Side-chain swaps in a minibinder against a Frankiaceae outer membrane protein

The target is an outer membrane protein from Frankiaceae, possibly a single domain of it: MKPLVRLGIGVSCAVAVAGLPTPARAASAPTSRPPTMVISQQDRTWMVDFARGNRFEIYSGGLAARKGVRPDTRAVGRRLVSDHTTALAALKQLALQLRVSLPTTLSADQQRELRKLGSLHGIAFDREFLTFEIADHRKVIGATVQVSRTGTNPQVKAFARHNLPTLRTHLRLAQDALTELPPVH

The starting binder, and first baseline, is: MESKEEKLKKILDKMQKKVEKLAKVNNSSESKSGKKKEKKSLFKGVKELIMDFFSLADDVKDPKLAAKYREKFFKLFDEFLDLQVGKKNQ

Here is the predicted structure of the unmutated complex.
């Protein structure tokens, strides 16, 4: 086992001596291993957006499970509640480990969509919900693929990759449900 | 006759009890495997309570009252998630 002496070398407080003595030749050995705790701006932005997205999907899916007139729409809603609650819990676990603060608020656009959904009834509700879900999941999938490839933190990248199959399933289910709706003139 | 407000208060009570039960599980002497199984069961129950909440909340006509119930429910939900991931007090 290597003698990893990290104990006091870096704890030099503001020493009264301006010329702080260099500690005896402590190895400032470079490390080539990836920094597991480094969080890029891209990583952080994705985590924040994903947290808002998961919370939005819990609310939107909950509305659809109640208000959807078609059984397929209600089933998509229930699936979104279930899977996005799981994803949000897992994201909070990752954020705790990485010391990233996650929002509990929604974006202005997300709040606007929920208000719109709250005002709709009948097939108009189903169409708005499914149309928005398709567009939103395409955007989230794109951002999630991007961070999985070009992110910095290995745990964020792995987590993003882990979530892709579920997001793609939601997209497919929403597309299938939308094709069952009456055509628009 | 049970009003929609009374039903929502019962859902809030059930959510509070999920939070309390999870705190007890976290502090129990049970094995790691036993705790994991019990946490999974509680988490499934929380998912069902979310759907129960939405089945009633849209029917509350007073927007201020509806917002108050939503705020209370999702505060408990966030507390549950924090306990689930091992975060105790903030």
């Amino acid at each position: 086992m290597k003698p990893l002496v990290r104990l006091g070398i870096g704890v030099s407080c503001a020493v009264a001596v301006a010329g702080l003595p260099t500690p005896a030749r402590a190895a400032s050995a470079p490390t080539s291993r990836p920094p597991t705790m480094v969080i890029s701006q891209q990583d952080r932005t994705w985590m924040v957006d994903f947290a808002r997205g998961n919370r939005f999907e819990i609310y939107s899916g909950g509305l659809a499970a109640r208000k959807g007139v078609r059984p397929d729409t209600r089933a998509v809603g229930r699936r979104l509640v279930s899977d996005h609650t799981t994803a949000l819990a897992a994201l909070k676990q990752l954020a705790l480990q990485l010391r990233v603060s996650l929002p509990t608020t929604l974006s202005a656009d997300q709040q606007r969509e929920l208000r719109k959904l709250g005002s709709l009834h009948g097939i108009a509700f189903d169409r708005e919900f499914l149309t928005f879900e398709i567009a939103d999941h395409r955007k989230v999938i794109g951002a999630t693929v991007q961070v999985s490839r070009t992110g910095t933190n290995p745990q964020v990248k792995a987590f993003a990759r882990h979530n892709l199959p579920t997001l793609r399933t939601h997209l497919r289910l929403a597309q299938d449900a939308l094709t069952e709706l009456p055509p628009v003139h | 006759m049970e009003s929609k407000e009374e039903k929502l208060k019962k859902i809030l009570d059930k959510m509070q009890k999920k939070v309390e039960k999870l705190a007890k599980v976290n502090n129990s002497s049970e094995s790691k495997s036993g705790k994991k199984k019990e946490k999974k069961s509680l988490f499934k129950g929380v998912k069902e309570l979310i759907m129960d909440f939405f089945s009633l909340a849209d029917d509350v006509k007073d927007p201020k009252l509806a917002a108050k119930y939503r705020e209370k429910f999702f505060k408990l939900f966030d507390e549950f998630l924090d306990l689930q991931v091992g975060k105790k007090n903030q």

Every structure and every effect on binding described here comes from computation, not from experiment.

Mutant 1 swaps I to L at position 50 and F to H at position 77 of the binder. It comes out far behind in the prediction. L50 keeps the target's I58 but loses V81, while H77 only grazes the target's I58 and T85, where phenylalanine sat snugly. The binder shifts, plausibly because this largely nonpolar patch is less well filled.

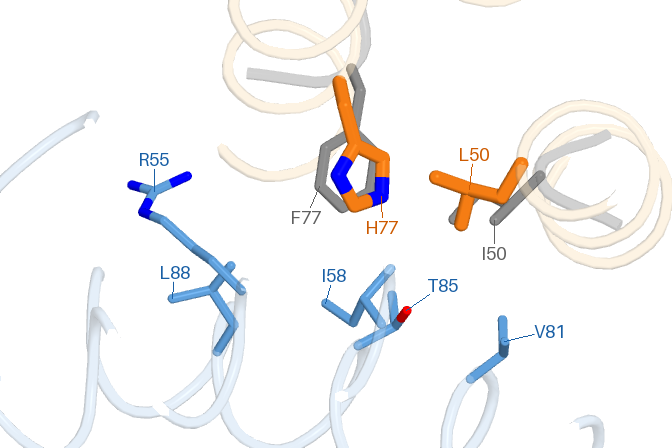
I to L at position 50 and F to H at position 77 near target I58, V81 and T85, with old side chains gray, new ones orange and target residues blue. Each close-up shows one of several predicted models, with close polar atoms joined by dashes; some don't hold up in repeat predictions, and the text doesn't count them.

Mutant 2 combines F to L at position 54, S to N at 55, D to G at 82 and V to T at 85. The predicted effect is strongly negative. L54 trades the target's G62 and L63 for I58, glycine removes the salt bridge to target K92, and T85 hardly reaches target Q93. With losses on helices 2 and 3 and a shifted pose, no single swap takes the blame.

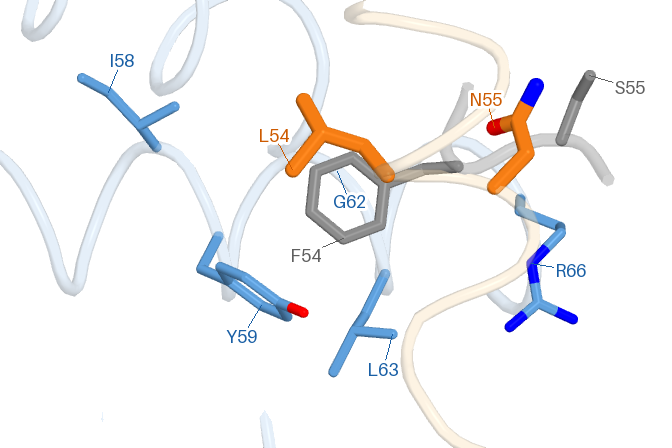
F to L at position 54 and S to N at position 55, with target Y59, G62, L63 and R66.

Mutant 3, F to Y at position 77 with D to E at 78, is predicted to be very damaging. Both residues keep their target partners, and Y77 adds L88 while E78 adds a salt bridge to K92. Backbone hydrogen bonds involving target S82 and R66 disappear elsewhere, but the contacts hardly explain so large a drop.

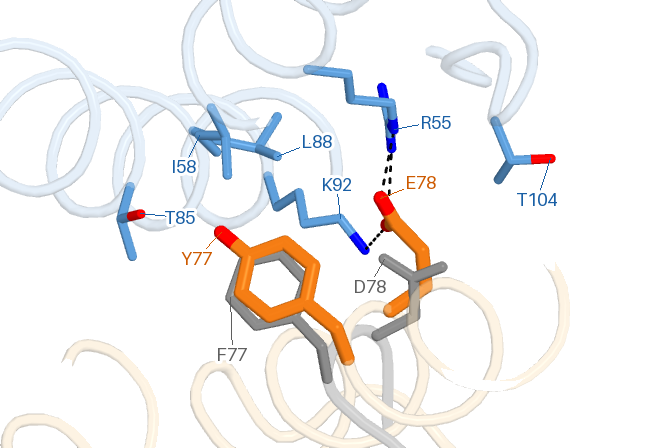
F to Y at position 77 and D to E at position 78, among target R55, I58, L88 and K92.

Mutant 4 carries K to E at position 40, F to E at 43, K to E at 47 and L to Y at 81. The prediction puts it far behind. No reliable placement emerges, so its contacts cannot be read. In the baseline, F43 and K47 cover the target from S82 to A89, and glutamates may be poor substitutes there.

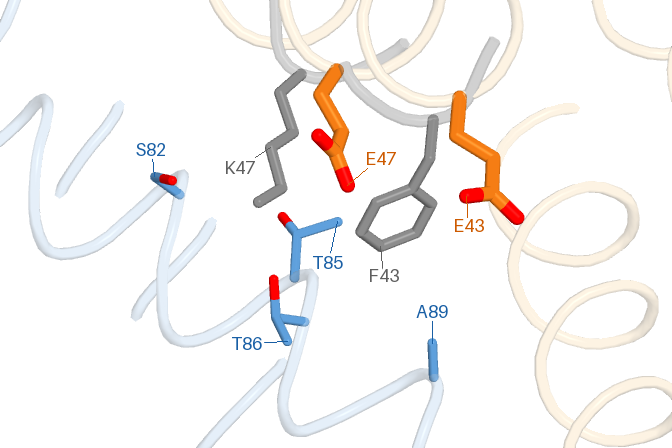
K to E at position 47 and F to E at position 43, overlaid on the baseline pose beside target S82, T85, T86 and A89.

Mutant 5 swaps F to H at position 74 and V to I at 85, and is predicted to be tolerated. H74 still rests against target Y59, and the larger I85 adds target A89, while binder K47 loses some hydrogen bonding. With no net gain, the baseline stays.

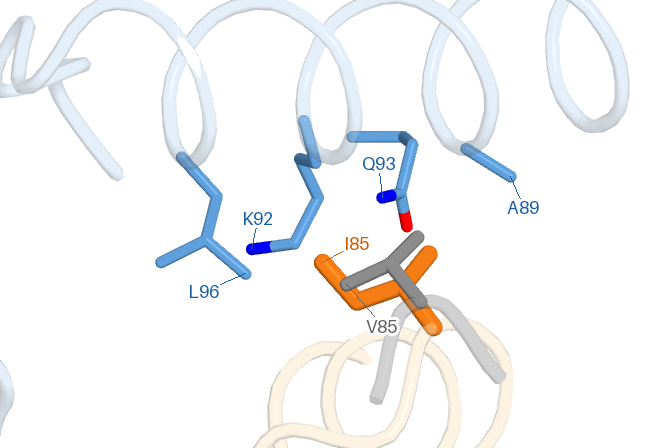
V to I at position 85, with target A89, K92 and Q93.

Mutant 6 pairs F to T at position 54 with V to W at 85. It comes out about level in the prediction. T54 stays against target Y59 and G62 and hydrogen bonds to the backbone of G62 and L63, perhaps compensating for the missing ring. W85 leaves target K92 for A89 and makes a backbone hydrogen bond to Q93.

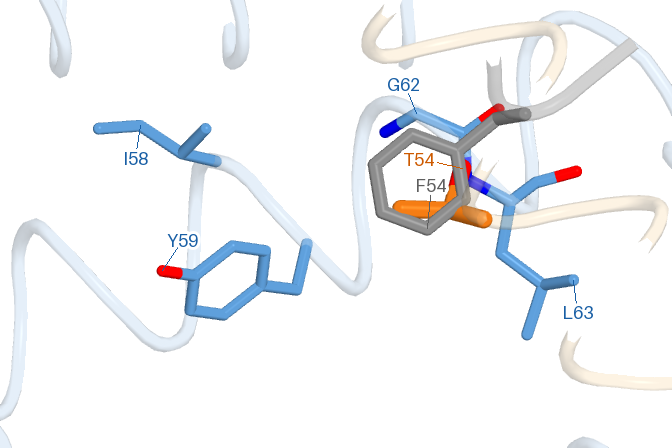
F to T at position 54, with target Y59, G62 and L63.

In mutant 7, F to N at position 43 accompanies D to W at 58, and the predicted effect is neutral. N43 lets go of target T85, T86 and A89, whereas W58 finds target L63 and L114, where aspartate only brushed K67. New nonpolar contact may offset the loss.

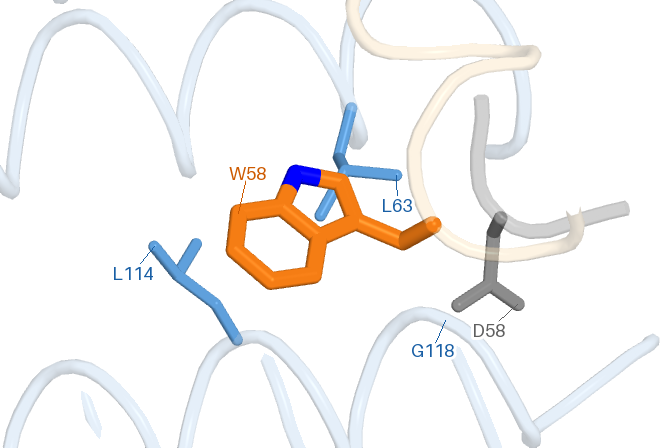
D to W at position 58 near target L63 and L114, with the old binder overlaid on the new pose.

Mutant 8 brings K to Q at position 47, I to V at 50, M to F at 51 and D to E at 58. It comes out behind in the prediction. Q47 loses lysine's hydrogen bonds to target S82 and T86, and V50 loses target I58. F51 gains target A65 and E58 forms a salt bridge with target K67, apparently too little in return.

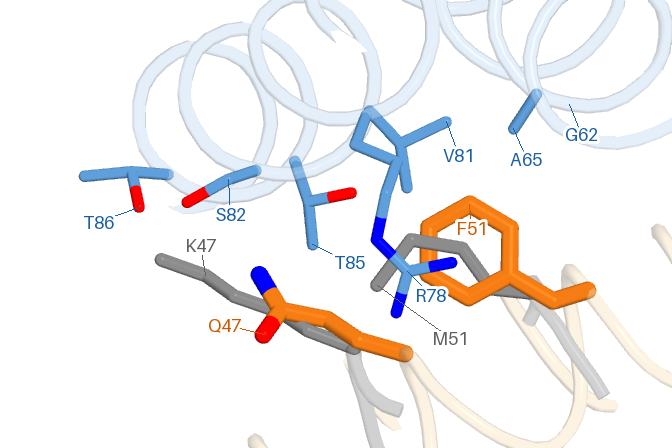
K to Q at position 47 and M to F at position 51, with target A65, R78, V81, S82 and T86.

Mutant 9, K to H at position 47 and V to S at 85, has a negative predicted effect. H47 lies against target V81, S82 and T85 without lysine's hydrogen bonds, and S85 keeps target Q93 but loses K92. Reduced reach at either position could be responsible.

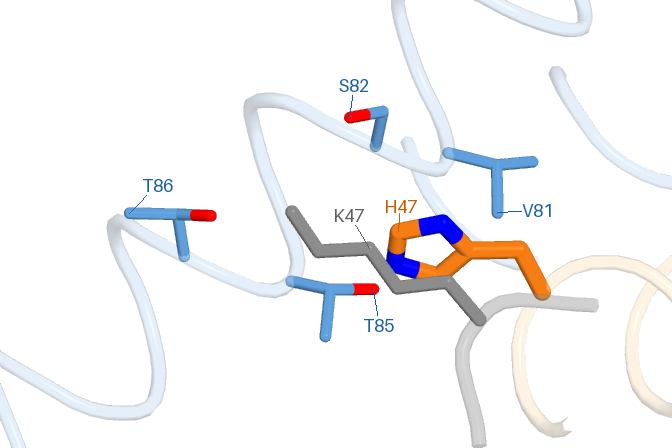
K to H at position 47, with target V81, S82, T85 and T86.

Mutant 10 swaps K to A at position 24, F to L at 43, I to V at 50 and K to E at 72. The prediction is essentially unchanged. Positions 24 and 72 make no lasting contact before or after, and L43 only skims target T85. This time V50 holds both target I58 and V81, suggesting valine can stand in for isoleucine.

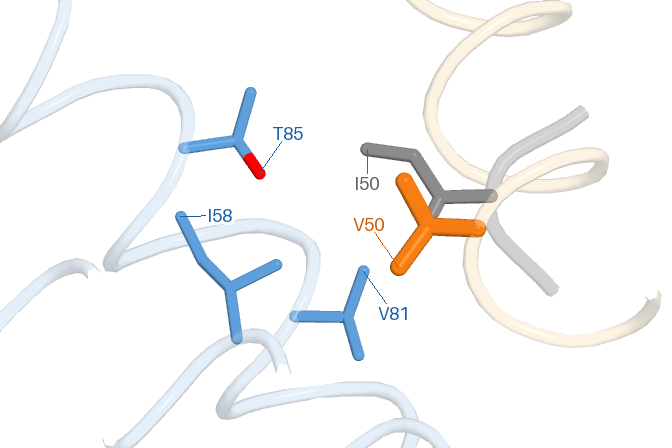
I to V at position 50, with target I58, V81 and T85.

Mutant 11 pairs K to L at position 40 with Q to F at 84. It comes out ahead in the prediction and becomes the baseline. Position 40 stays off the target, but F84 settles against target A89, where glutamine had no stable partner. A ring covering that small nonpolar side chain is the likelier cause, though neither swap is tested alone.

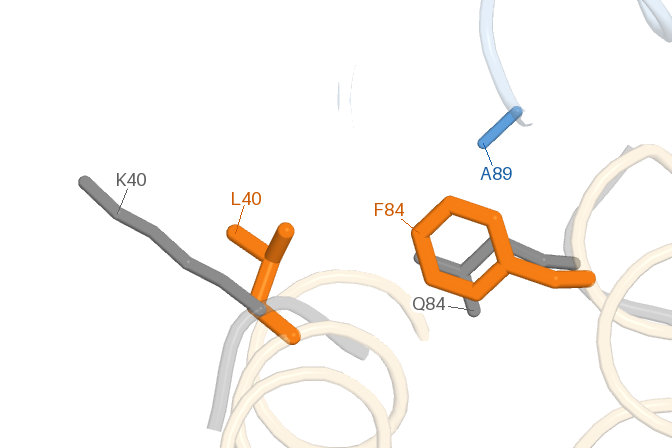
Q to F at position 84 and K to L at position 40, with target A89.

Mutant 12 adds S to D at position 55, D to Q at 58, L to W at 81 and K to M at 87. The set is predicted to be highly damaging. Q58 loses the salt bridge that D58 makes with target K67 in this baseline, and D55 loses a backbone hydrogen bond to target R66, while M87 keeps target L96. W81 moves from target L88 and K92 to T85 and A89, and its bulk may drive the accompanying shift in pose.

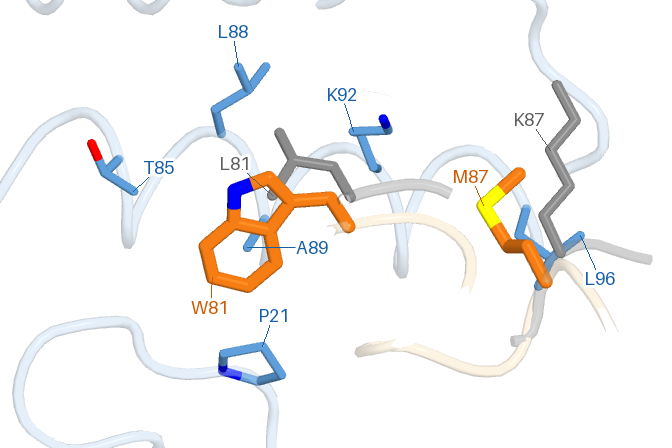
L to W at position 81 and K to M at position 87, with target T85, L88, A89, K92 and L96.

Mutant 13, F to N at position 43 with V to A at 85, falls far behind in the prediction. N43 leaves the target, A85 loses target K92 and scarcely meets Q93, and the binder sits differently altogether. Since N43 is tolerated in mutant 7, suspicion falls on alanine, although W58 may have compensated there.

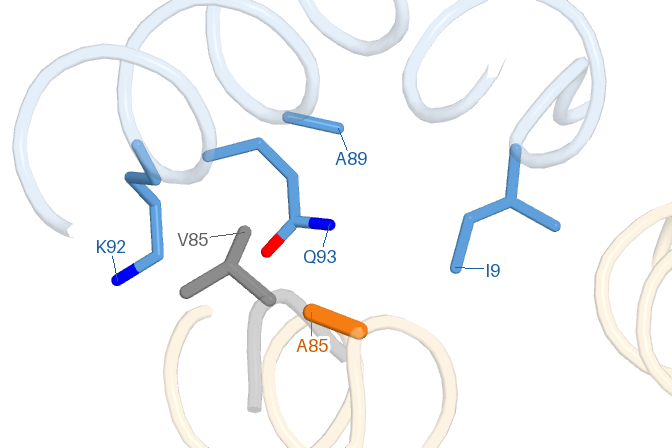
V to A at position 85, with target A89, K92 and Q93.

Mutant 14 swaps D to A at position 58 and F to L at 74. These are predicted to be tolerated, and the baseline stays. A58 gives up the salt bridge to target K67, and L74 keeps target Y59 but not I58. As the pose shifts, binder E48 and D52 replace D59 as partners of target R66, possibly balancing the losses.

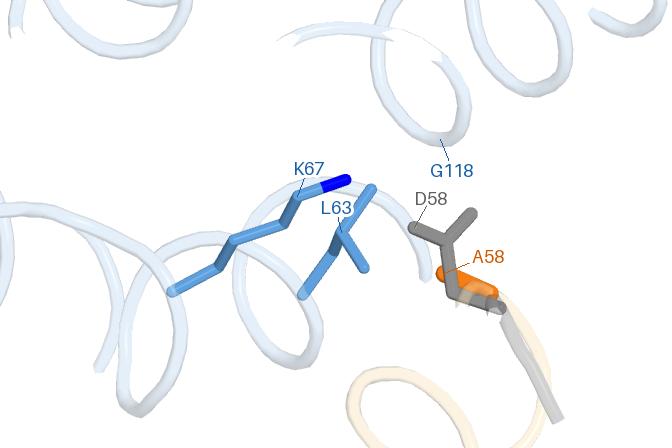
D to A at position 58, with target L63, K67 and G118.

Mutant 15 combines M to A at position 15, F to M at 43, M to I at 51 and F to V at 74. The predicted effect is positive, and all four swaps enter the baseline. I51 exchanges target R78 for R66 while keeping A65 and V81, and binder D52 takes over the R66 salt bridge from D59. M43 retains only target T85, V74 retains only target Y59, and A15 is off the interface. The rearrangement around R66 may explain the gain, but no swap is isolated.

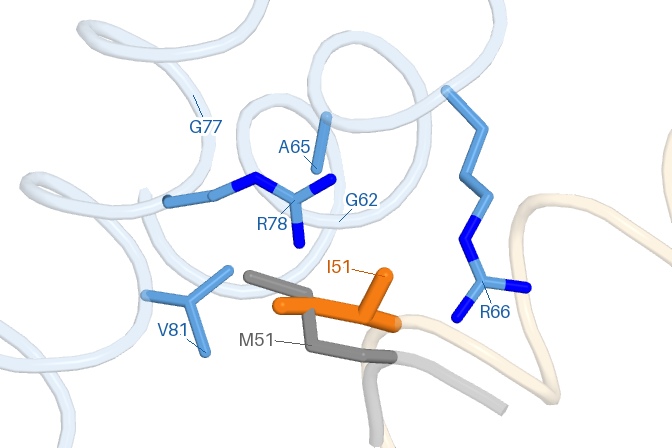
M to I at position 51, with target A65, R66, R78 and V81.

Mutant 16 carries M to E at position 43, F to L at 54, S to D at 55 and D to S at 58. It comes out far behind in the prediction. E43 loses target T85, L54 loses target G62, and S58 loses the salt bridge to target K67, though D55 stays against R66. The pose shifts and binder K47 and I50 also lose contacts, so the harm seems widely spread.

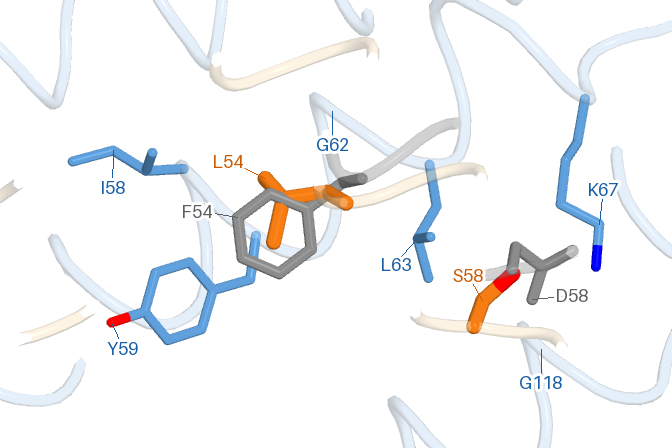
F to L at position 54 and D to S at position 58, with target Y59, G62, L63 and K67.

Mutant 17 swaps K to R at position 47, L to Y at 81, V to Y at 85 and K to Y at 87. The predicted effect is sharply negative. R47 still hydrogen bonds to the target, and Y87 gains hydrogen bonds to target Q93. However, Y81 abandons target L88 and K92, Y85 keeps only target A89, and binder M43 and F84 lose their contacts as the pose shifts. The added rings may crowd this end of the interface.

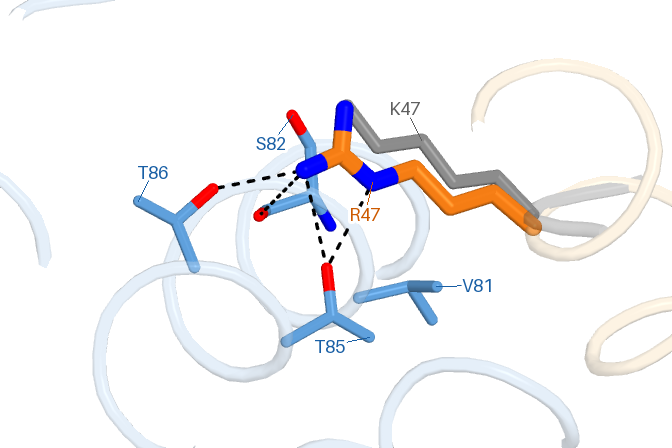
K to R at position 47 near target V81, S82, T85 and T86, with the old binder overlaid on the new pose.

The best design overall is mutant 15, which includes the swaps of mutant 11 and comes out ahead of the start, with a confidently predicted interface: MESKEEKLKKILDKAQKKVEKLAKVNNSSESKSGKKKEKLSLMKGVKELIIDFFSLADDVKDPKLAAKYREKFVKLFDEFLDLFVGKKNQ

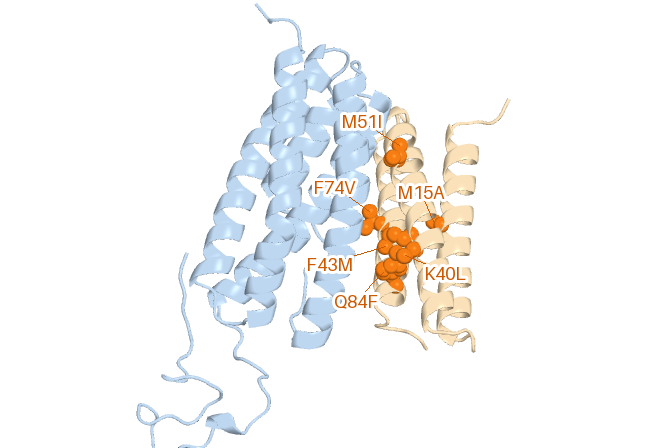
The final complex, with the target pale blue, the binder pale orange and side chains that differ from the start as orange spheres.

The predictions favor a nonpolar face on binder helices 2 and 3: I50 and F77 on target I58, I51 by target A65 and V81, F54 on target Y59 and G62, L81 on target L88, and F84 and V85 on target A89. Around it, they favor binder K47 hydrogen bonding to target S82 and T86, and aspartates at 52, 58, 78 and 82 facing target R66, K67, R55 and K92, respectively. Binder positions 43 and 74 accept several side chains.

Because swaps always come in groups, the warnings are tentative. The predictions disfavor mutants that replace binder K47 or F77, or that place glutamate at 43, leucine at 54, asparagine or aspartate at 55, a large aromatic at 81, or alanine, serine or threonine at 85. Added contacts appear to help only when the central packing stays in place.